# Nanobody variants against an actinomycete thiol-disulfide isomerase/thioredoxin

Target sequence: MKLLFFSSAFCDPCIETRAVLKQVEQLVPAATIVELDVAAHNDEAERAGIRSTPTVVVLDSDDTEVFRAAGAPTVNQVLVALAKAV

Starting nanobody, numbered sequentially along the chain: EVQLVESGGGLVQAGGSLGLSCSASGLSFALYSMGWYRQAPGKQREFVARIGWSGNTKYADTVKGRFTISRDNAKNTVYLQMNSLKPEDTAVYYCSSSLIETDPYWGQGTLVTVSS

Here is the predicted structure of the unmutated complex.
Amino acid sequence: MKLLFFSSAFCDPCIETRAVLKQVEQLVPAATIVELDVAAHNDEAERAGIRSTPTVVVLDSDDTEVFRAAGAPTVNQVLVALAKAV
Amino acid sequence: EVQLVESGGGLVQAGGSLGLSCSASGLSFALYSMGWYRQAPGKQREFVARIGWSGNTKYADTVKGRFTISRDNAKNTVYLQMNSLKPEDTAVYYCSSSLIETDPYWGQGTLVTVSS
Repeated sequence: MKLLFFSSAFCDPCIETRAVLKQVEQLVPAATIVELDVAAHNDEAERAGIRSTPTVVVLDSDDTEVFRAAGAPTVNQVLVALAKAV
Repeated sequence: EVQLVESGGGLVQAGGSLGLSCSASGLSFALYSMGWYRQAPGKQREFVARIGWSGNTKYADTVKGRFTISRDNAKNTVYLQMNSLKPEDTAVYYCSSSLIETDPYWGQGTLVTVSS
């Protein structure tokens, strides 16, 4: 399973989200977590329908989207989403 | 600018083999799932094979055991080795690339013709 974290500079909720994802990384070491700055990955963000930051997208092993959240998610929300991606 | 360029298509006799390649540029290749789709005349584009960023592979039932997808992240290239080819494998083969499944990039396609 893969988690894409779309972020931007000068984004206080992105700081909060980064801390949440650090905890998730410790709890679920099998998950691949990738941060994508929207300025550096503008085309990817647009194609993924990212309208704001932070946005977290969880994909299963077939790269099918099983969860999306705009705004900073909680640890529990991310853990539930990752369970769907198994 | 993202570009996917397929190569290796051509005419081959039934029972033969053919290797396709797809070179990608303008993207962080290692983060993308890469795939092959095909479209025969008058038919809808259909899934053939996919290889995820982690190396996990998936195949359409019609090609399992005959086709092998692989990737070389150092060369930004995905490959499709096609063995035991049949006339029903005749199609234009398209390379695809996606970070998320909702809007993949597509190549121009390469024609594969299998004669009996």

All structures and outcomes here are computed, and none comes from a binding measurement.

## 1. L99V, D103Q, Y105E

These CDR3 mutations bring a large predicted loss. In the starting design, which is the parent, L99 rests against target L4 and E44, while D103 and Y105 both contact target R47, D103 through a salt bridge. The variant has no reliably modelled binding mode, and the mutations cannot be judged separately.

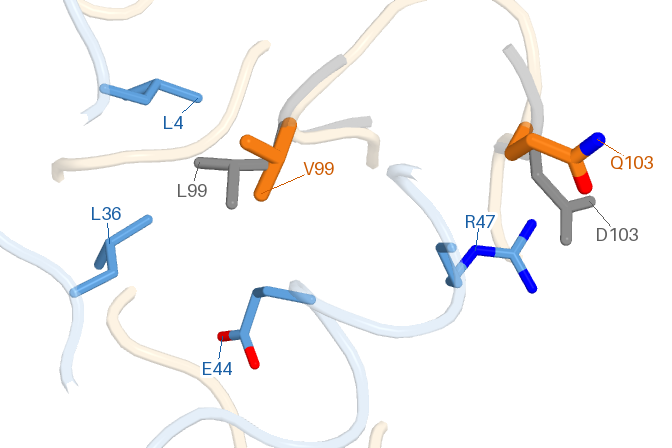
L99V and D103Q near target L4, L36, E44 and R47, with old side chains gray, new ones orange and target residues blue. Here and below, any dashes link polar atoms that lie close in one sampled model; the description keeps to bonds found in a majority of the models.

## 2. Y32F, R50K, D103G

Computed binding goes down sharply. Y32F removes the CDR1 hydroxyl that hydrogen bonds to target E44, D103G removes the salt bridge to target R47, and R50K changes a CDR2 residue that only grazes target D62. The variant's placement is uncertain, and any of the three could be responsible.

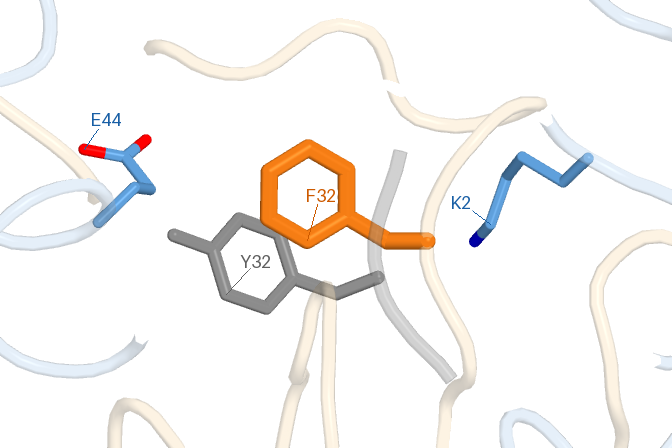
Y32F with target K2 and E44.

## 3. Y105P

Proline here gives a large predicted loss. The parent's Y105 lies against target R47, whereas the variant finds no dependable position. Proline removes the aromatic ring and restricts the backbone right after the nanobody's P104, so both lost packing and a distorted loop are plausible causes.

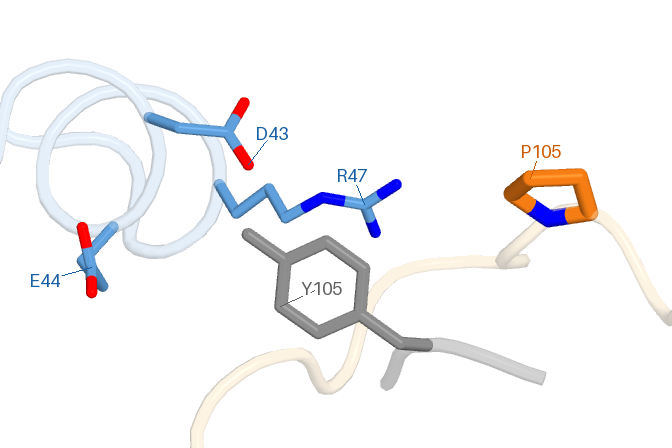
Y105P, laid onto the parent's pose, with target D43, E44 and R47.

## 4. S33L

This CDR1 mutation yields a predicted gain and becomes the parent. S33 hydrogen bonds to target D63, and leucine presses against that residue instead. Elsewhere, the nanobody's T102 gains a hydrogen bond to the backbone of target R47, while I100 loses contact with target L59. Covering more surface may be worth more here than serine's polar bond, though the CDR3 adjustment could also contribute.

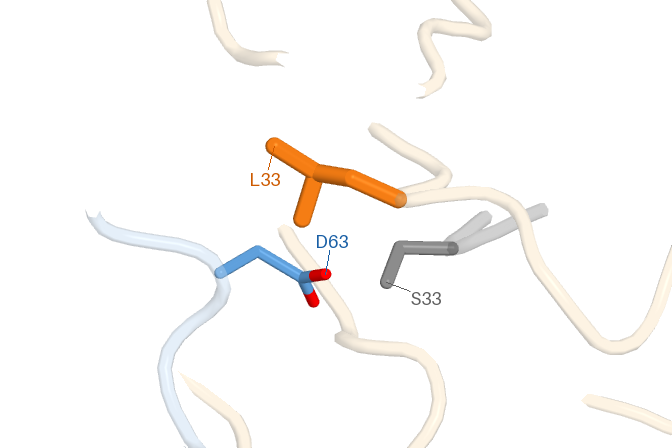
S33L beside target D63.

## 5. L99Y

Computed binding falls steeply with tyrosine at 99. The parent's leucine sits against target L4, a nonpolar strand residue, and the variant cannot be placed with confidence. The larger ring and its hydroxyl probably fit poorly in the space leucine occupies.

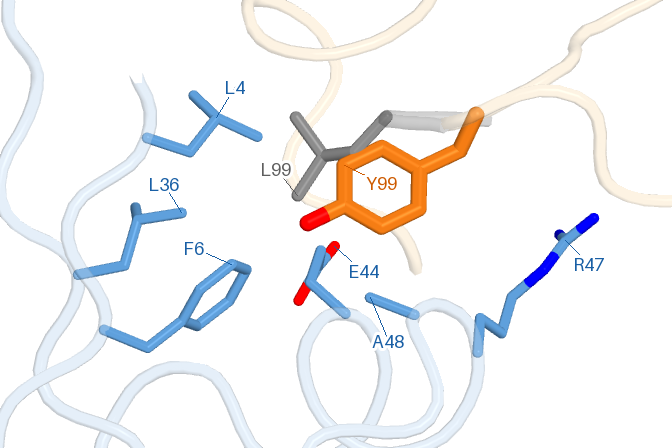
L99Y among target L4, F6, L36, E44, R47 and A48.

## 6. G52H

The result is a large predicted loss. G52, in CDR2, makes only marginal contact with target D63, and with histidine the modelled complex is unreliable. A likely explanation is that there is too little room for a ring beside this target loop.

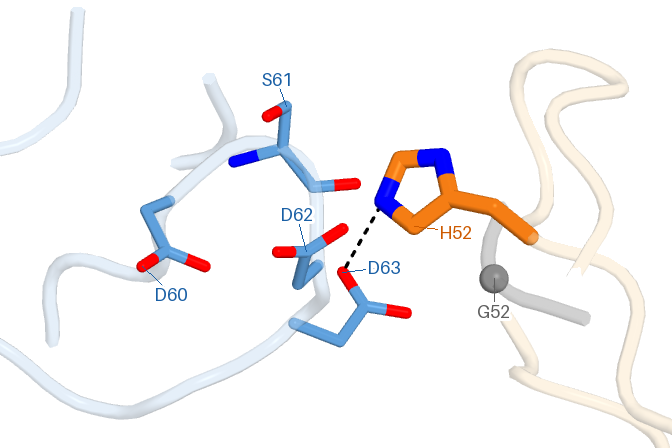
G52H next to target D60, S61, D62 and D63.

## 7. W53E, N56Q, Y105D

Together these send computed binding far down, leaving no trustworthy arrangement. In the parent, W53 covers target M1, K2, T32 and D63, and N56 hydrogen bonds to target S61 and D62. Y105 contacts target R47 and hydrogen bonds to D43. Replacing aromatic rings with carboxylates near acidic target residues could cost packing and add repulsion, but no mutation is isolated.

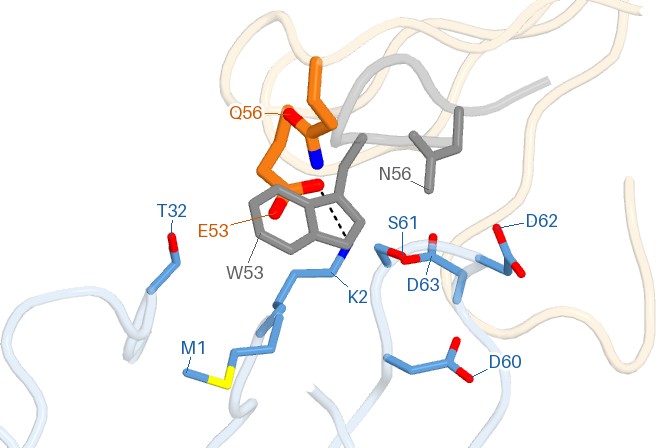
W53E and N56Q with target M1, K2, T32 and D60 to D63.

## 8. Y105L

Leucine produces a predicted loss. Y105 lies along target D43 and R47 and hydrogen bonds to D43, while L105 just brushes R47. As with proline, removing the ring is unfavorable, which suggests that this charged helix surface suits a broad side chain with a polar tip.

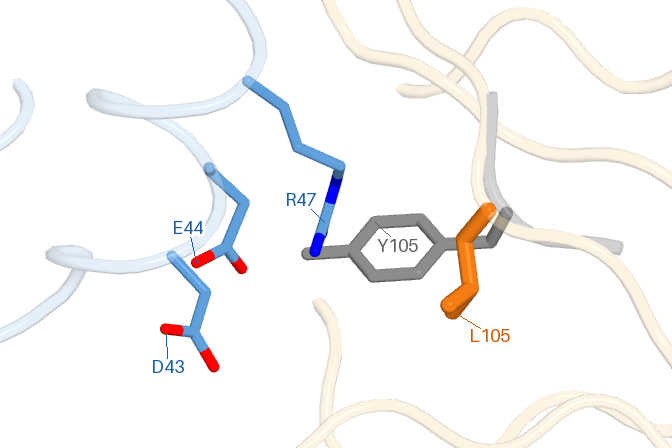
Y105L beside target D43, E44 and R47.

## 9. D103N

Computed binding is essentially unchanged, and the parent keeps D103. Asparagine gives up the salt bridge to target R47, but retains the packing and backbone hydrogen bond and adds a bond to R47's own backbone. The charge therefore seems dispensable when a similarly shaped polar group takes its place.

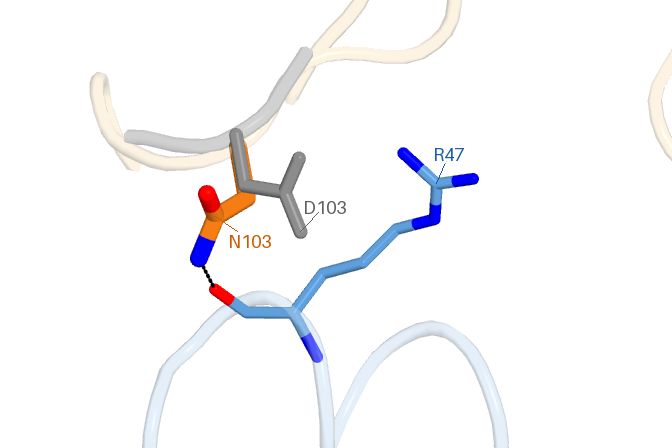
D103N with target R47.

## 10. G52S

Serine brings a large predicted gain, and this variant becomes the parent. Where glycine hardly reaches target D63, S52 fits against D62 and D63 and hydrogen bonds to the backbone of target S61. In CDR3, L99 gains contact with target F6 and I100 regains target L59. Unlike histidine, serine appears small enough to fill the gap while giving the loop a bonding partner.

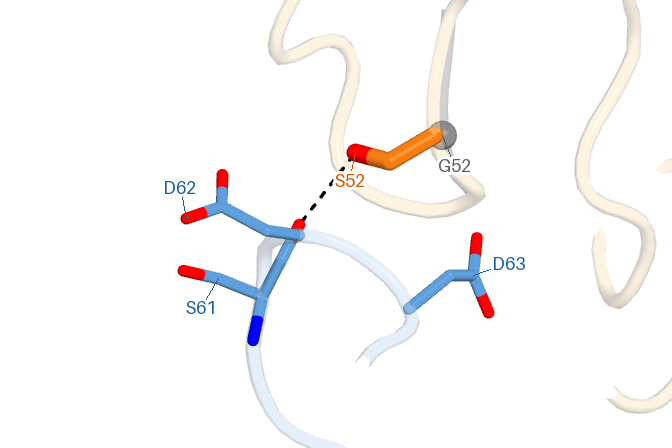
G52S against target S61, D62 and D63.

## 11. L31V, W53Y, L99F

This combination gives a large predicted loss, and the nanobody shifts on the target. V31 touches target L36, losing L31's contact with V34 and backbone hydrogen bond to K2. Y53 keeps only target K2 from tryptophan's broad footprint, while F99 adds target E44 and R47 to L4 and F6.

The nanobody's S28 and Y32 form new hydrogen bonds to target E44 and R47, respectively, but S52 loses its hold on target S61 to D63. The new contacts apparently do not make up for the loosened CDR2, though which mutation drives the shift is unclear.

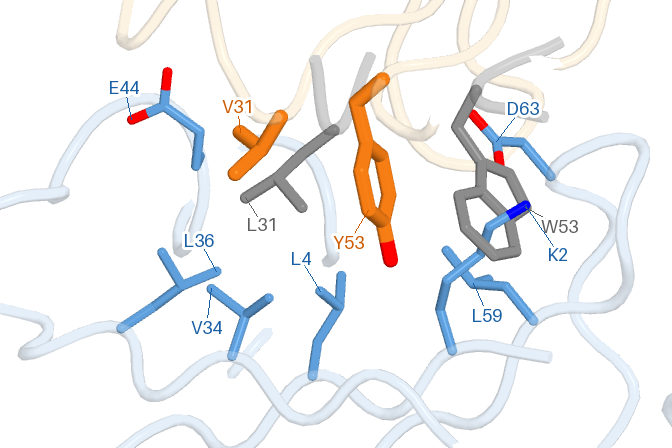
W53Y and L31V with target K2, L4, V34, L36, E44, L59 and D63.

## 12. S52Y

Computed binding drops a long way. Tyrosine still contacts target D62 and D63, but serine's hydrogen bond to the backbone of target S61 disappears, as does the bond from the nanobody's N56 to S61. Together with the histidine result, this suggests that bulk at 52 disturbs the close fit of CDR2.

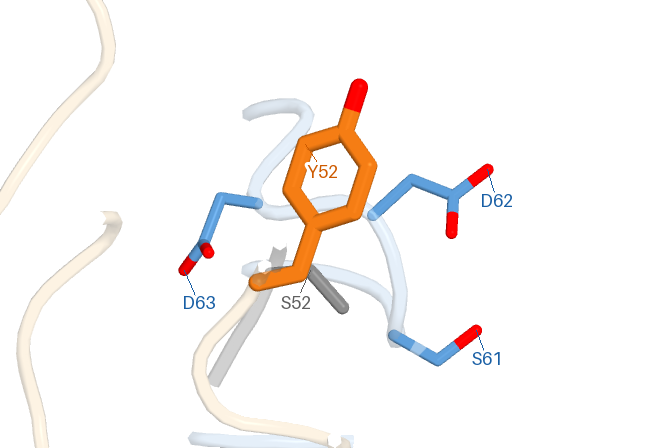
S52Y at target S61, D62 and D63.

## 13. L27T, L33F, Y105F

A large predicted loss follows. T27, like leucine, only skims target E44, and F33 still lies against target D63. F105 keeps tyrosine's packing with target D43, E44 and R47 but cannot hydrogen bond to D43. Elsewhere, L31 gains contact with target K2, while S52 loses target D63 and L99 loses target F6. These modest changes do not clearly explain so big a drop.

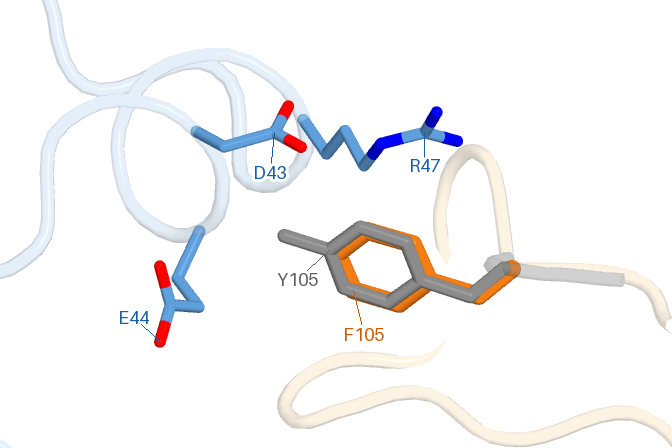
Y105F with target D43, E44 and R47.

## 14. N56D

Computed binding goes down. N56 hydrogen bonds to target S61 and D62, whereas aspartate keeps only the S61 bond and puts a negative charge close to D62. The nanobody's I100 also loses target L59. The two side chains are nearly the same shape, so repulsion and the missing amide donor are the likely causes.

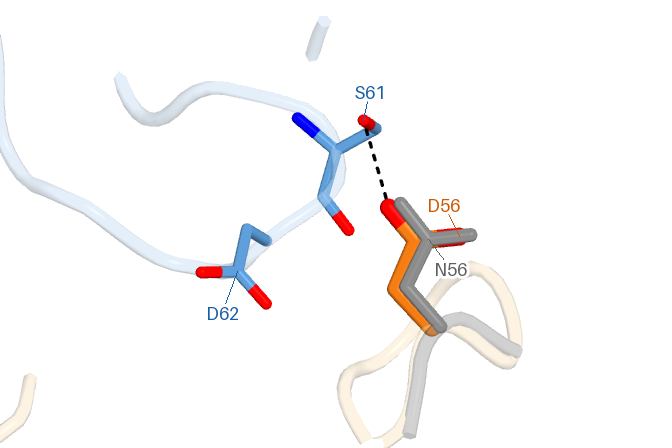
N56D near target S61 and D62.

## 15. Y32F, S54Y, L99I

The outcome is a large predicted loss, with no credible docked position. In the parent, Y32 hydrogen bonds to target E44, S54 to the backbone of target S61, and L99 nestles against target L4 and F6. The variant removes the hydroxyl at 32, adds bulk at 54 and moves the side-chain branch at 99. Their separate effects are unknown.

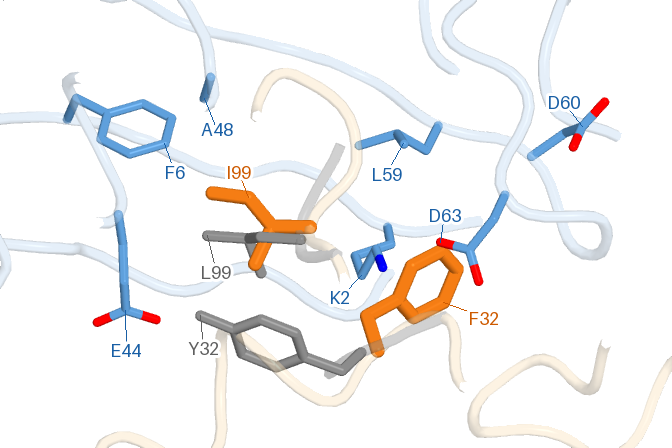
L99I and Y32F, laid onto the parent's pose, with target K2, F6, E44, A48, L59, D60 and D63.

## 16. W53F, I100V, E101P

Computed binding goes up, and all three mutations carry forward. F53 keeps tryptophan's contacts with target M1, K2, S61 and D63, including the backbone hydrogen bond to D63, but loses T32 and the bond to D60's backbone. I100 touches target L4, F6, A48, V57 and L59, of which V100 retains only A48. P101 now meets target L59, where glutamate only grazed target D63.

The nanobody's L99 loses target F6 but gains a backbone hydrogen bond to target K2, and N56 gains a bond to the backbone of target S61. Proline may stiffen CDR3 and remove an unhelpful charge near the acidic loop, but no mutation can be credited alone.

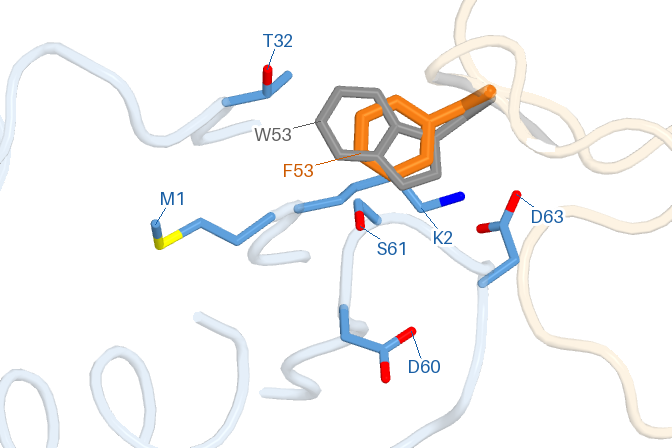
W53F with target M1, K2, T32, D60, S61 and D63.

## What the target favors

The best design carries S33L, G52S, W53F, I100V and E101P. It shows a large predicted gain over the start and has a confidently modelled interface.

Final sequence: EVQLVESGGGLVQAGGSLGLSCSASGLSFALYLMGWYRQAPGKQREFVARISFSGNTKYADTVKGRFTISRDNAKNTVYLQMNSLKPEDTAVYYCSSSLVPTDPYWGQGTLVTVSS

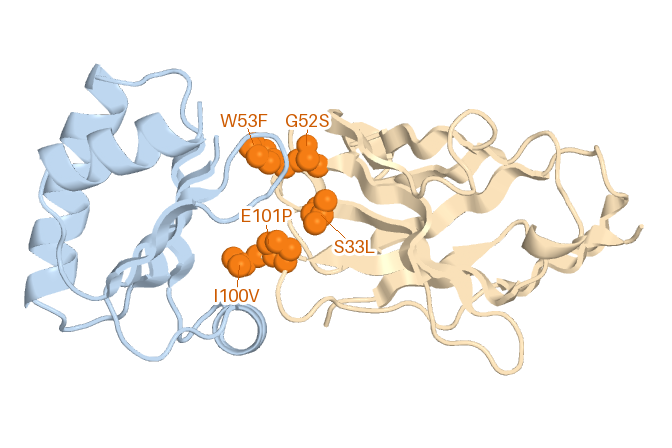
The final complex, with the target pale blue, the nanobody pale orange and side chains that differ from the start as orange spheres.

At the target's S61 to D63 loop, the predictions favor compact, neutral hydrogen bonders, namely S52, S54 and N56, with the nanobody's L33 covering D63. Rings at 52 and a negative charge at 56 are best avoided. An aromatic residue at 53, phenylalanine in the best design, spans from this loop to target M1 and K2.

The nonpolar target residues V34, L4, A48 and L59 are met by the nanobody's L31, L99, V100 and P101, respectively, with backbone hydrogen bonds from L31 and L99 to target K2. Leucine is favored at 99: tyrosine alone gives a large predicted loss, and other replacements appear only in losing combinations.

On the target's D43 to A48 helix, the predictions favor keeping Y105 against D43 and R47, and avoiding leucine or proline there. The nanobody's Y32 hydrogen bonds to target E44, although its contribution is never isolated. Nanobody residues 102 to 104 hydrogen bond to target R47, and aspartate or asparagine at 103 gives about the same computed binding.